One lysine stands out on the face of this target, a positive charge set among phenylalanines. It offers a binder something to pair with electrically, while its neighbours offer mostly greasy surface. The target is a bacterial DNA-binding response regulator, and the sequence shown may be just one domain of it. Response regulators are the receiving half of a common bacterial signalling system, switched by phosphorylation.

Target sequence: MRVLLVDDDKKFTSGLTIFLNKFSIFVTIEDCISSAEKQLKKSNFDVILLDVMMPGGSGFDFLPTIRRICDIPVIMLTALDEEDELVTGLDLGADDYITKPFSPNELVARIRAIHRRYSNGKTNNQSILDDLELFHSQCMVRVGSININLTEAESLIIHLLLNAKDNYLTREFLYHQVLNREMMPEDRSLDVHISNLRRKLGPHPIKGNRFKSIRGKGYALTK

The binder is a 90-residue minibinder, and it started here:

Starting design: SDEERERRLYRALRELEREYLERYRERDPEIAEIIEFLFEEAYESEEFEDLKAFADFLLLMIKDEEVREMIEEVVEIARELLEVLERRER

Computed backbone of the complex, before any changes:
Amino acid sequence: MRVLLVDDDKKFTSGLTIFLNKFSIFVTIEDCISSAEKQLKKSNFDVILLDVMMPGGSGFDFLPTIRRICDIPVIMLTALDEEDELVTGLDLGADDYITKPFSPNELVARIRAIHRRYSNGKTNNQSILDDLELFHSQCMVRVGSININLTEAESLIIHLLLNAKDNYLTREFLYHQVLNREMMPEDRSLDVHISNLRRKLGPHPIKGNRFKSIRGKGYALTK
Amino acid sequence: SDEERERRLYRALRELEREYLERYRERDPEIAEIIEFLFEEAYESEEFEDLKAFADFLLLMIKDEEVREMIEEVVEIARELLEVLERRER
Repeated sequence: MRVLLVDDDKKFTSGLTIFLNKFSIFVTIEDCISSAEKQLKKSNFDVILLDVMMPGGSGFDFLPTIRRICDIPVIMLTALDEEDELVTGLDLGADDYITKPFSPNELVARIRAIHRRYSNGKTNNQSILDDLELFHSQCMVRVGSININLTEAESLIIHLLLNAKDNYLTREFLYHQVLNREMMPEDRSLDVHISNLRRKLGPHPIKGNRFKSIRGKGYALTK
Repeated sequence: SDEERERRLYRALRELEREYLERYRERDPEIAEIIEFLFEEAYESEEFEDLKAFADFLLLMIKDEEVREMIEEVVEIARELLEVLERRER
């Protein structure tokens, strides 16, 4: 397991590196935000340990940059233990938060747990769009504060559209992935599923229609 | 002699390790594991600065005063041991 540690305290980082090596956790250390950003662009890591207090800026300021670059899970390390600071870090994209001093074995357990969770959730890397939150494994979507049950097909359609690289998916792709068959001439099954989804979700409070039809080619979620 | 001092210093480390593992193995198995790591590093470290960094990290994290005193004692024994070993390599 490879870890990026972003912390400017040389004694702490040296000692922590030796400790984590005892558990086969290999550490790359960067002592500032700019060097950490460069390292993230050229190397792969399984977990990021990010200190809040660093020269040149707060670790909280780096969280948005990390999320633009990668989906690697982030654990914040901090001497700050107030509830508002915990909420701030999680709201900005941190996955967990540990106050110093911490039990060394607790840190190892948290690194392993978050890495396991990230690996299991890798196929669901986007589940939220505006007021929609998809719980794909449960075939359920939350719209604002209301939970709506979905069929397996409906849940998979939303999941695929949320994660579409080109902001739309073709009808042929959706037939293959969702209905497990090739698209046949005059087949309307996908359009019926989209219509049912529109009815279940209701309109977006501002944007109106949640699904765009791309001129007979496919579908997209309205962004 | 340096050979006799080296032998005495290794014995001191082994006696401390035995004492604190016996004390903590049932009392606090997590602390006992950390004690094992500390002595492993004390025996294997080629550079005092690496052992010192590890010990300082442990001192930040561990509150048990008996364990903290033991960590400090290990650091002093290891410092002297590495000085002896460096002289013999010249």

The structures and binding outcomes below all come from computation; nothing here was measured in a laboratory.

The lysine is K22 of the target, flanked by F19 and F23. In the starting model, the binder's second helix placed E40 and E41 in salt bridges with K22, and F37 against K22 and F23. The third helix set F57 among the target's F12, G15, L16 and F19, with F54 on I18 and F19, A53 on S14, and M61 on P101, F102 and P104. Each mutant below is compared with the running best, which at first was this starting design.

## F37W

The first mutant carried one substitution, F37W, in helix 2 of the binder. For this binder, F37W was predicted to hinder binding severely, so the starting design stayed the running best. F37 had rested on the target's K22 and F23. W37 kept both and added F19, so the contacts alone do not account for the drop. Tryptophan is larger than phenylalanine, and the extra bulk may have been hard to accommodate.

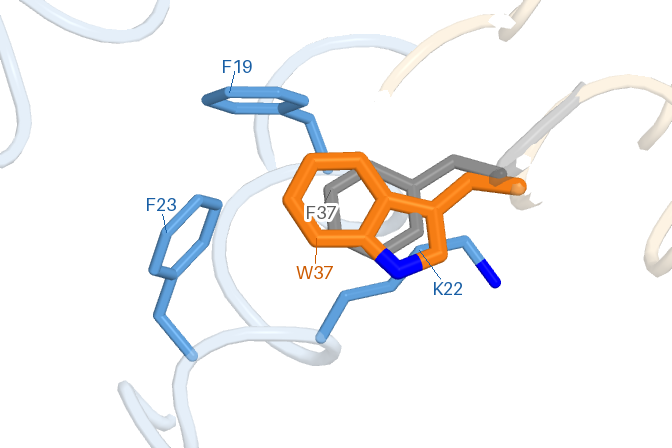
F37W, with the old side chain in gray, the new one in orange and the target's F19, K22 and F23 in blue. The close-ups each come from a single predicted structure, whose polar contacts are dashed; a bond that most other predictions lack is treated as absent in the text.

## F54Y

The next substitution was F54Y, in helix 3. According to the structural model, it greatly decreased binding to the target, and the running best did not change. F54 had packed against the target's I18 and F19. Y54 held on to both and also touched K22, so again nothing visible was lost. Tyrosine differs from phenylalanine by one polar hydroxyl, which may have been poorly suited to a spot next to I18 and F19.

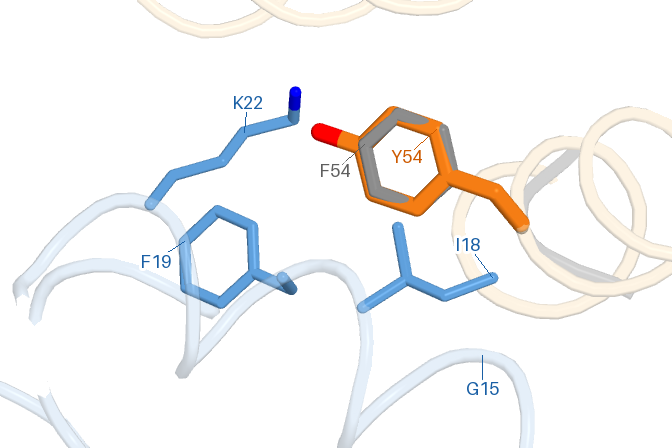
F54Y, drawn with the target's G15, I18, F19 and K22.

## E33Y

This mutant changed E33 to tyrosine, in helix 2. In the event of E33Y, affinity for the target would probably decrease, by a plain margin, and the starting design was kept. E33 had made only marginal contact with the target's F23 and N105. Y33 had no lasting contact with the target at all. A large aromatic ring might have been expected to find F23, but in the model it did not, and losing even a slight foothold may have contributed to the result.

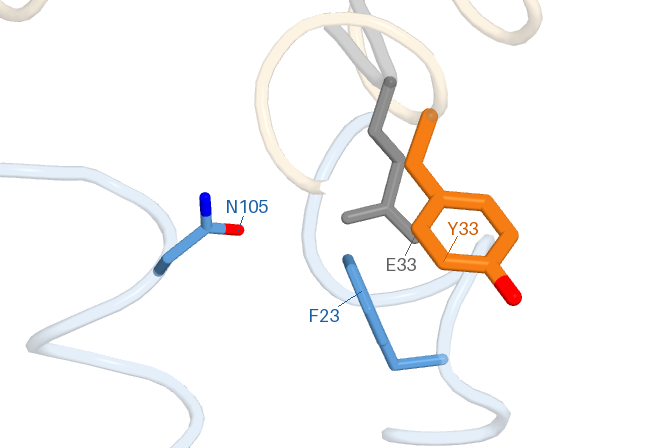
E33Y, drawn with the target's F23 and N105.

## E30D with F54L

Two substitutions came together here: E30D in helix 2 and F54L in helix 3. Per the model, the pair probably boosted affinity for the target, a plain gain, and this mutant became the running best. E30 had only grazed the target's N105, whereas D30 packed against N105 and hydrogen-bonded to it through its own backbone. L54 kept the contacts with I18 and F19 that F54 had made. Elsewhere, the binder's D50 gained contact with I18, and K63 with P101. Leucine is greasy like phenylalanine, which suits I18 and F19, but the two changes were never tested apart, so neither can claim the gain.

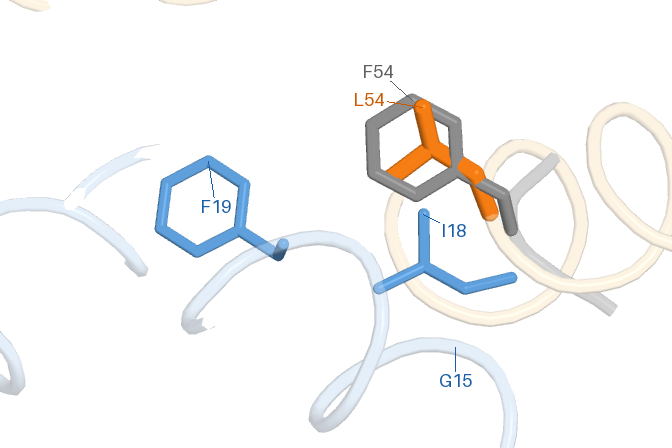
F54L, drawn with the target's G15, I18 and F19.

## D30T

With D30 now in the running best, the next substitution was D30T. For this binder, D30T was predicted to hinder binding severely, and D30 was retained. D30 had packed against the target's N105 and bonded to it through its backbone. T30 lost both interactions and sat against F102 and S103 instead. The disturbance spread: the binder's I34 lost F19 and P104, and L54 lost F19. The wide loss of greasy contact probably mattered, though the model does not show why one small change moved so much.

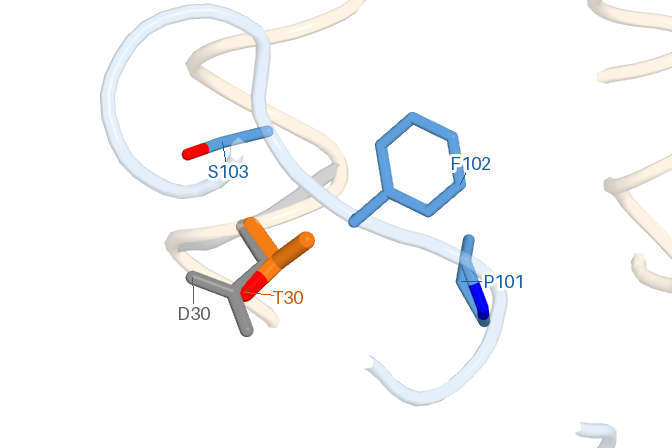
D30T, with the old binder laid onto the new pose and the target's P101, F102 and S103 drawn.

## M61A

This mutant cut M61, in helix 3, down to alanine. According to the structural model, M61A decreased binding to the target by a plain margin, and the running best stood. M61 had reached the target's F12, P101, F102 and P104, and A61 touched only P104. F37 also lost F19, and K63 lost P101. Alanine is much shorter than methionine, so the likeliest reason is that it could not cover the same greasy surface.

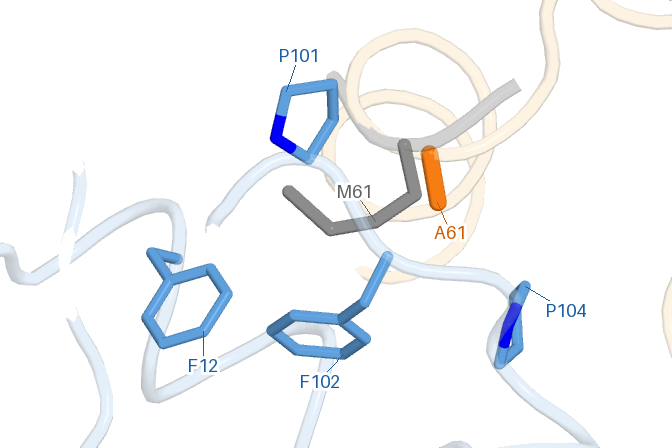
M61A, drawn with the target's F12, P101, F102 and P104.

## F57L

Next came F57L, in the middle of helix 3. In the event of F57L, affinity for the target would probably decrease sharply, so F57 was kept. In the running best, F57 had touched the target's F12, G15, L16, F19 and P104, more residues than any other side chain of the binder. With L57, the prediction did not settle on a binding arrangement it could trust, so the new contacts cannot be read. Leucine is greasy but smaller and not aromatic, and it may have filled this site too poorly.

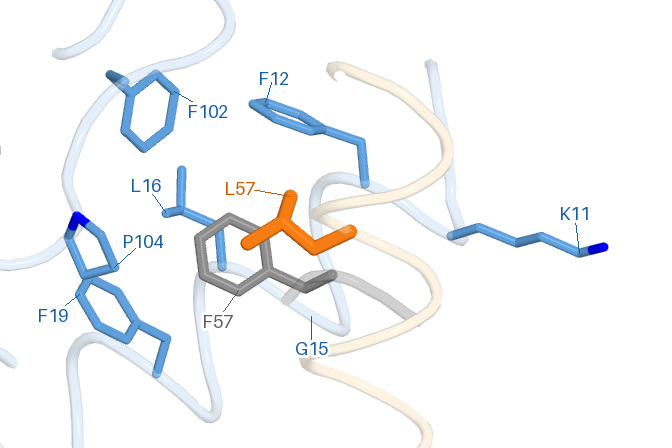
F57L, drawn with the target's K11, F12, G15, L16, F19, F102 and P104.

## M61I

M61 was changed again, this time to isoleucine. Per the model, M61I probably lowered affinity for the target by a large amount, and methionine stayed. Like alanine before it, I61 kept only P104 and gave up F12, P101 and F102. Elsewhere, D30 lost its backbone hydrogen bond to N105, I34 lost F19, and F57 lost P104. Isoleucine is as greasy as methionine but shorter, so reach may count here as well as greasiness.

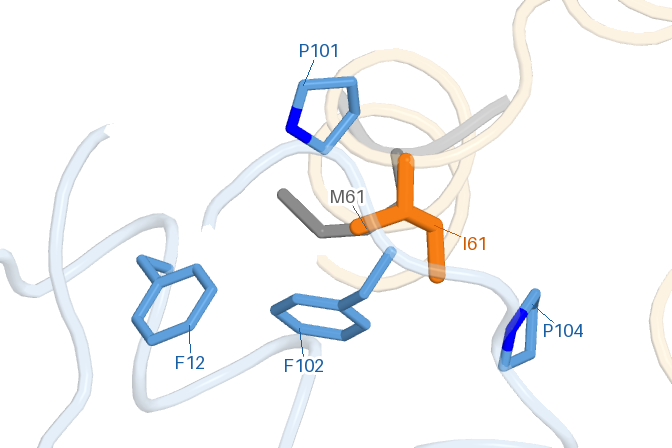
M61I, drawn with the target's F12, P101, F102 and P104.

## L58F

This substitution, L58F, fell in helix 3. For this binder, L58F was predicted to be roughly binding-neutral, and the running best was left as it was. L58 had only skimmed the target's F19 and P104, while F58 packed against both. E33 also gained a hydrogen bond to N105. Against that, D30 lost both its packing and its backbone hydrogen bond at N105, and I34 lost F19. The gains and losses may simply have offset each other.

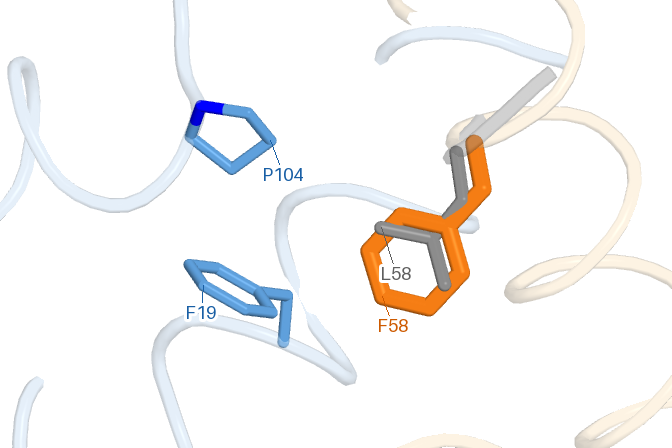
L58F, drawn with the target's F19 and P104.

## L60M

Two positions along in helix 3, the next mutant carried L60M. According to the structural model, it increased binding to the target by a plain margin, and it became the new running best. L60 had packed against the target's F12. M60 kept F12 and added K11, and E33 now hydrogen-bonded to N105. Methionine is longer than leucine and still greasy, which may be how it covered more of the target.

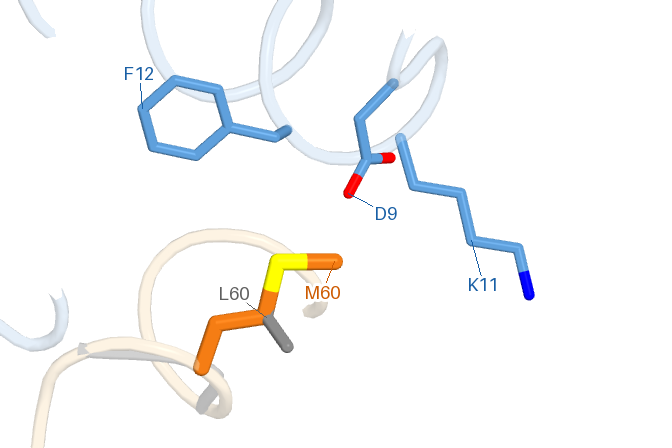
L60M, drawn with the target's D9, K11 and F12.

## E33L with A53T

This mutant paired E33L in helix 2 with A53T in helix 3. In the event of both changes, affinity for the target would probably decrease sharply, and neither was carried forward. E33 had packed against the target's F23 and hydrogen-bonded to N105. L33 kept F23 but lost the bond, as a leucine side chain cannot form one. T53 kept A53's contact with S14 and added I18. Meanwhile F57 lost F102, and M60 lost K11. The pair alone cannot show which change did the harm.

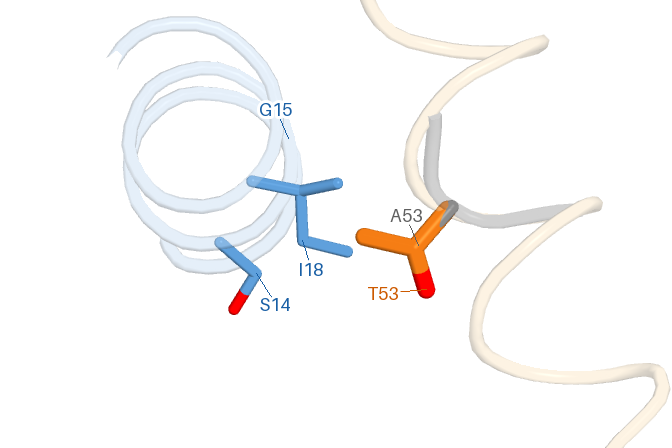
A53T, with the old binder laid onto the new pose and the target's S14, G15 and I18 drawn.

## F57M

F57 was then changed to methionine. Per the model, F57M probably lowered affinity for the target by a large amount, and the running best held. F57 had by now reached F102 as well as F12, G15, L16, F19 and P104. M57 lost F19 and F102. F37 picked up P104, but D30 lost N105, E33 lost F23, and I34 lost F19. Methionine is greasy but has no ring, and it did not cover the target's phenylalanines as F57 had.

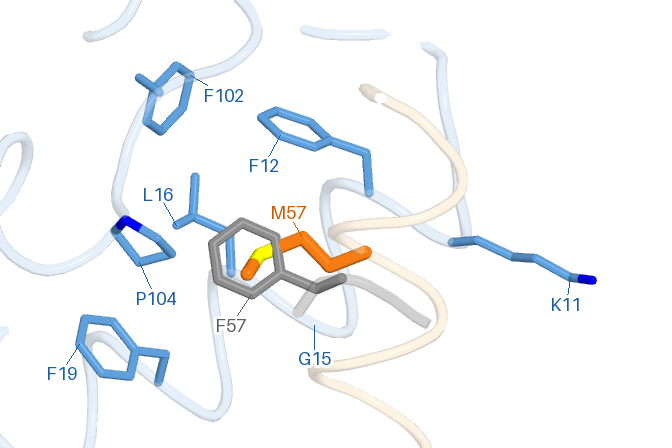
F57M, drawn with the target's K11, F12, G15, L16, F19, F102 and P104.

## A53Q

Here A53 was substituted on its own, with glutamine. For this binder, A53Q was predicted to hinder binding by a plain margin, and alanine stayed. Q53 still packed against the target's S14, just as A53 had, and the one listed loss was F57's contact with F102. Glutamine is much larger than alanine, and a small side chain may simply fit better beside S14.

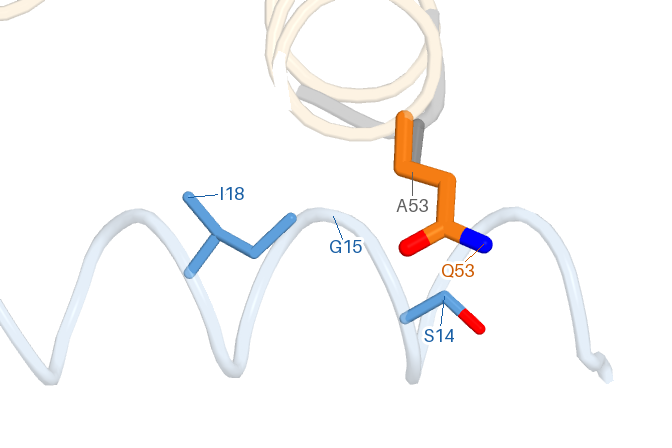
A53Q, drawn with the target's S14, G15 and I18.

## F57W

The last change at F57 was to tryptophan. According to the structural model, F57W greatly decreased binding to the target, and phenylalanine was retained. W57 kept F12, G15, L16, F19 and P104 but lost F102. Further off, E33 lost its hydrogen bond to N105, E40 its salt bridge with K22, and M60 its contact with K11. Tryptophan is aromatic but bulkier, so it may have been too large for the site.

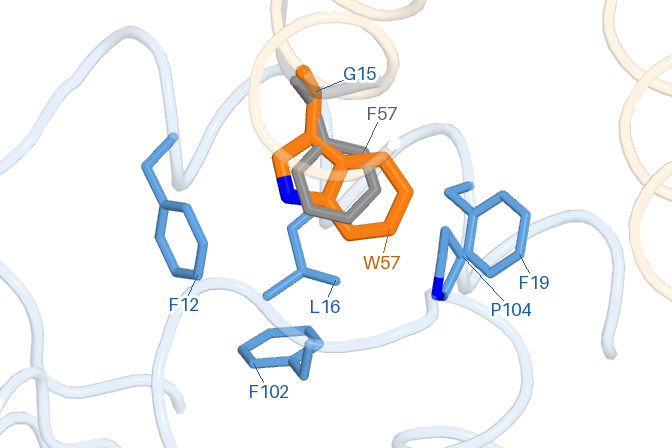
F57W, drawn with the target's F12, G15, L16, F19, F102 and P104.

## E33Q

Position 33 came up once more, with E33Q. In the event of E33Q, affinity for the target would probably increase, by a plain margin, and this mutant became the running best. Q33 made the same contacts as E33, packing against the target's F23 and hydrogen-bonding to N105. The substitution removed a negative charge, but the contacts do not show why that should help.

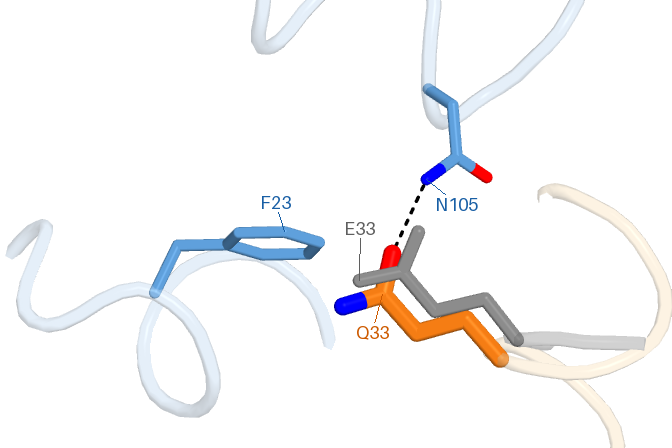
E33Q, drawn with the target's F23 and N105.

## E6R

The final substitution, E6R, lay in helix 1. Per the model, E6R probably did not noticeably alter affinity for the target, and the running best was unchanged. Neither E6 nor R6 made a lasting contact with the target. Swapping a negative charge for a positive one may matter little this far from the interface.

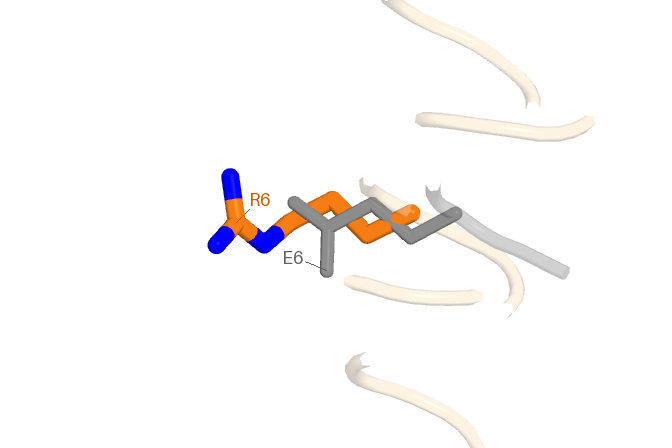
E6R, with no target residue close enough to be drawn.

The overall best was therefore the E33Q mutant, which also carried E30D, F54L and L60M. It was predicted to bind far better than the starting design.

Final design: SDEERERRLYRALRELEREYLERYRERDPDIAQIIEFLFEEAYESEEFEDLKALADFLLMMIKDEEVREMIEEVVEIARELLEVLERRER

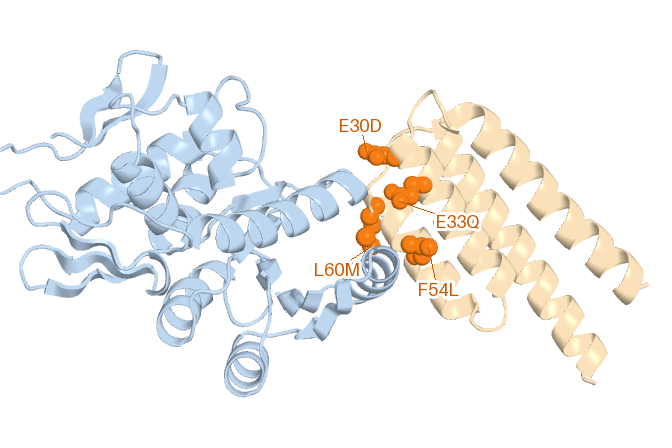
The whole final complex, with the target in pale blue, the binder in pale orange and the side chains that differ from the start as orange spheres.

## What this target wants from a binder

The predictions favor a greasy third helix with a phenylalanine at its centre. F57 lay against the target's F12, G15, L16, F19, F102 and P104, and leucine, methionine and tryptophan were all predicted to be far worse there. An aromatic ring of phenylalanine's size looks best, so smaller, ringless or bulkier replacements are to be avoided.

Around it, long and flexible greasy side chains did well. M61 covered F12, P101, F102 and P104, which neither alanine nor isoleucine managed, and M60 was favored over leucine beside K11 and F12. At position 53, next to S14, small is the safer choice: glutamine was predicted to be worse, and threonine appeared only in a failing pair. At position 54, facing I18 and F19, tyrosine was disfavored. Leucine was part of a predicted gain, but only together with E30D.

On the second helix, F37 suited F19, K22 and F23 better than tryptophan did. E40 and E41 supplied negative charge to K22; neither was ever varied, so their value is inferred from the salt bridges. Near N105, the predictions favor aspartate over threonine at position 30, though the step from glutamate to aspartate was never isolated. At position 33 they favor glutamine, which can touch F23 and hydrogen-bond to N105, over glutamate. Tyrosine was worse there, and leucine failed in company with A53T.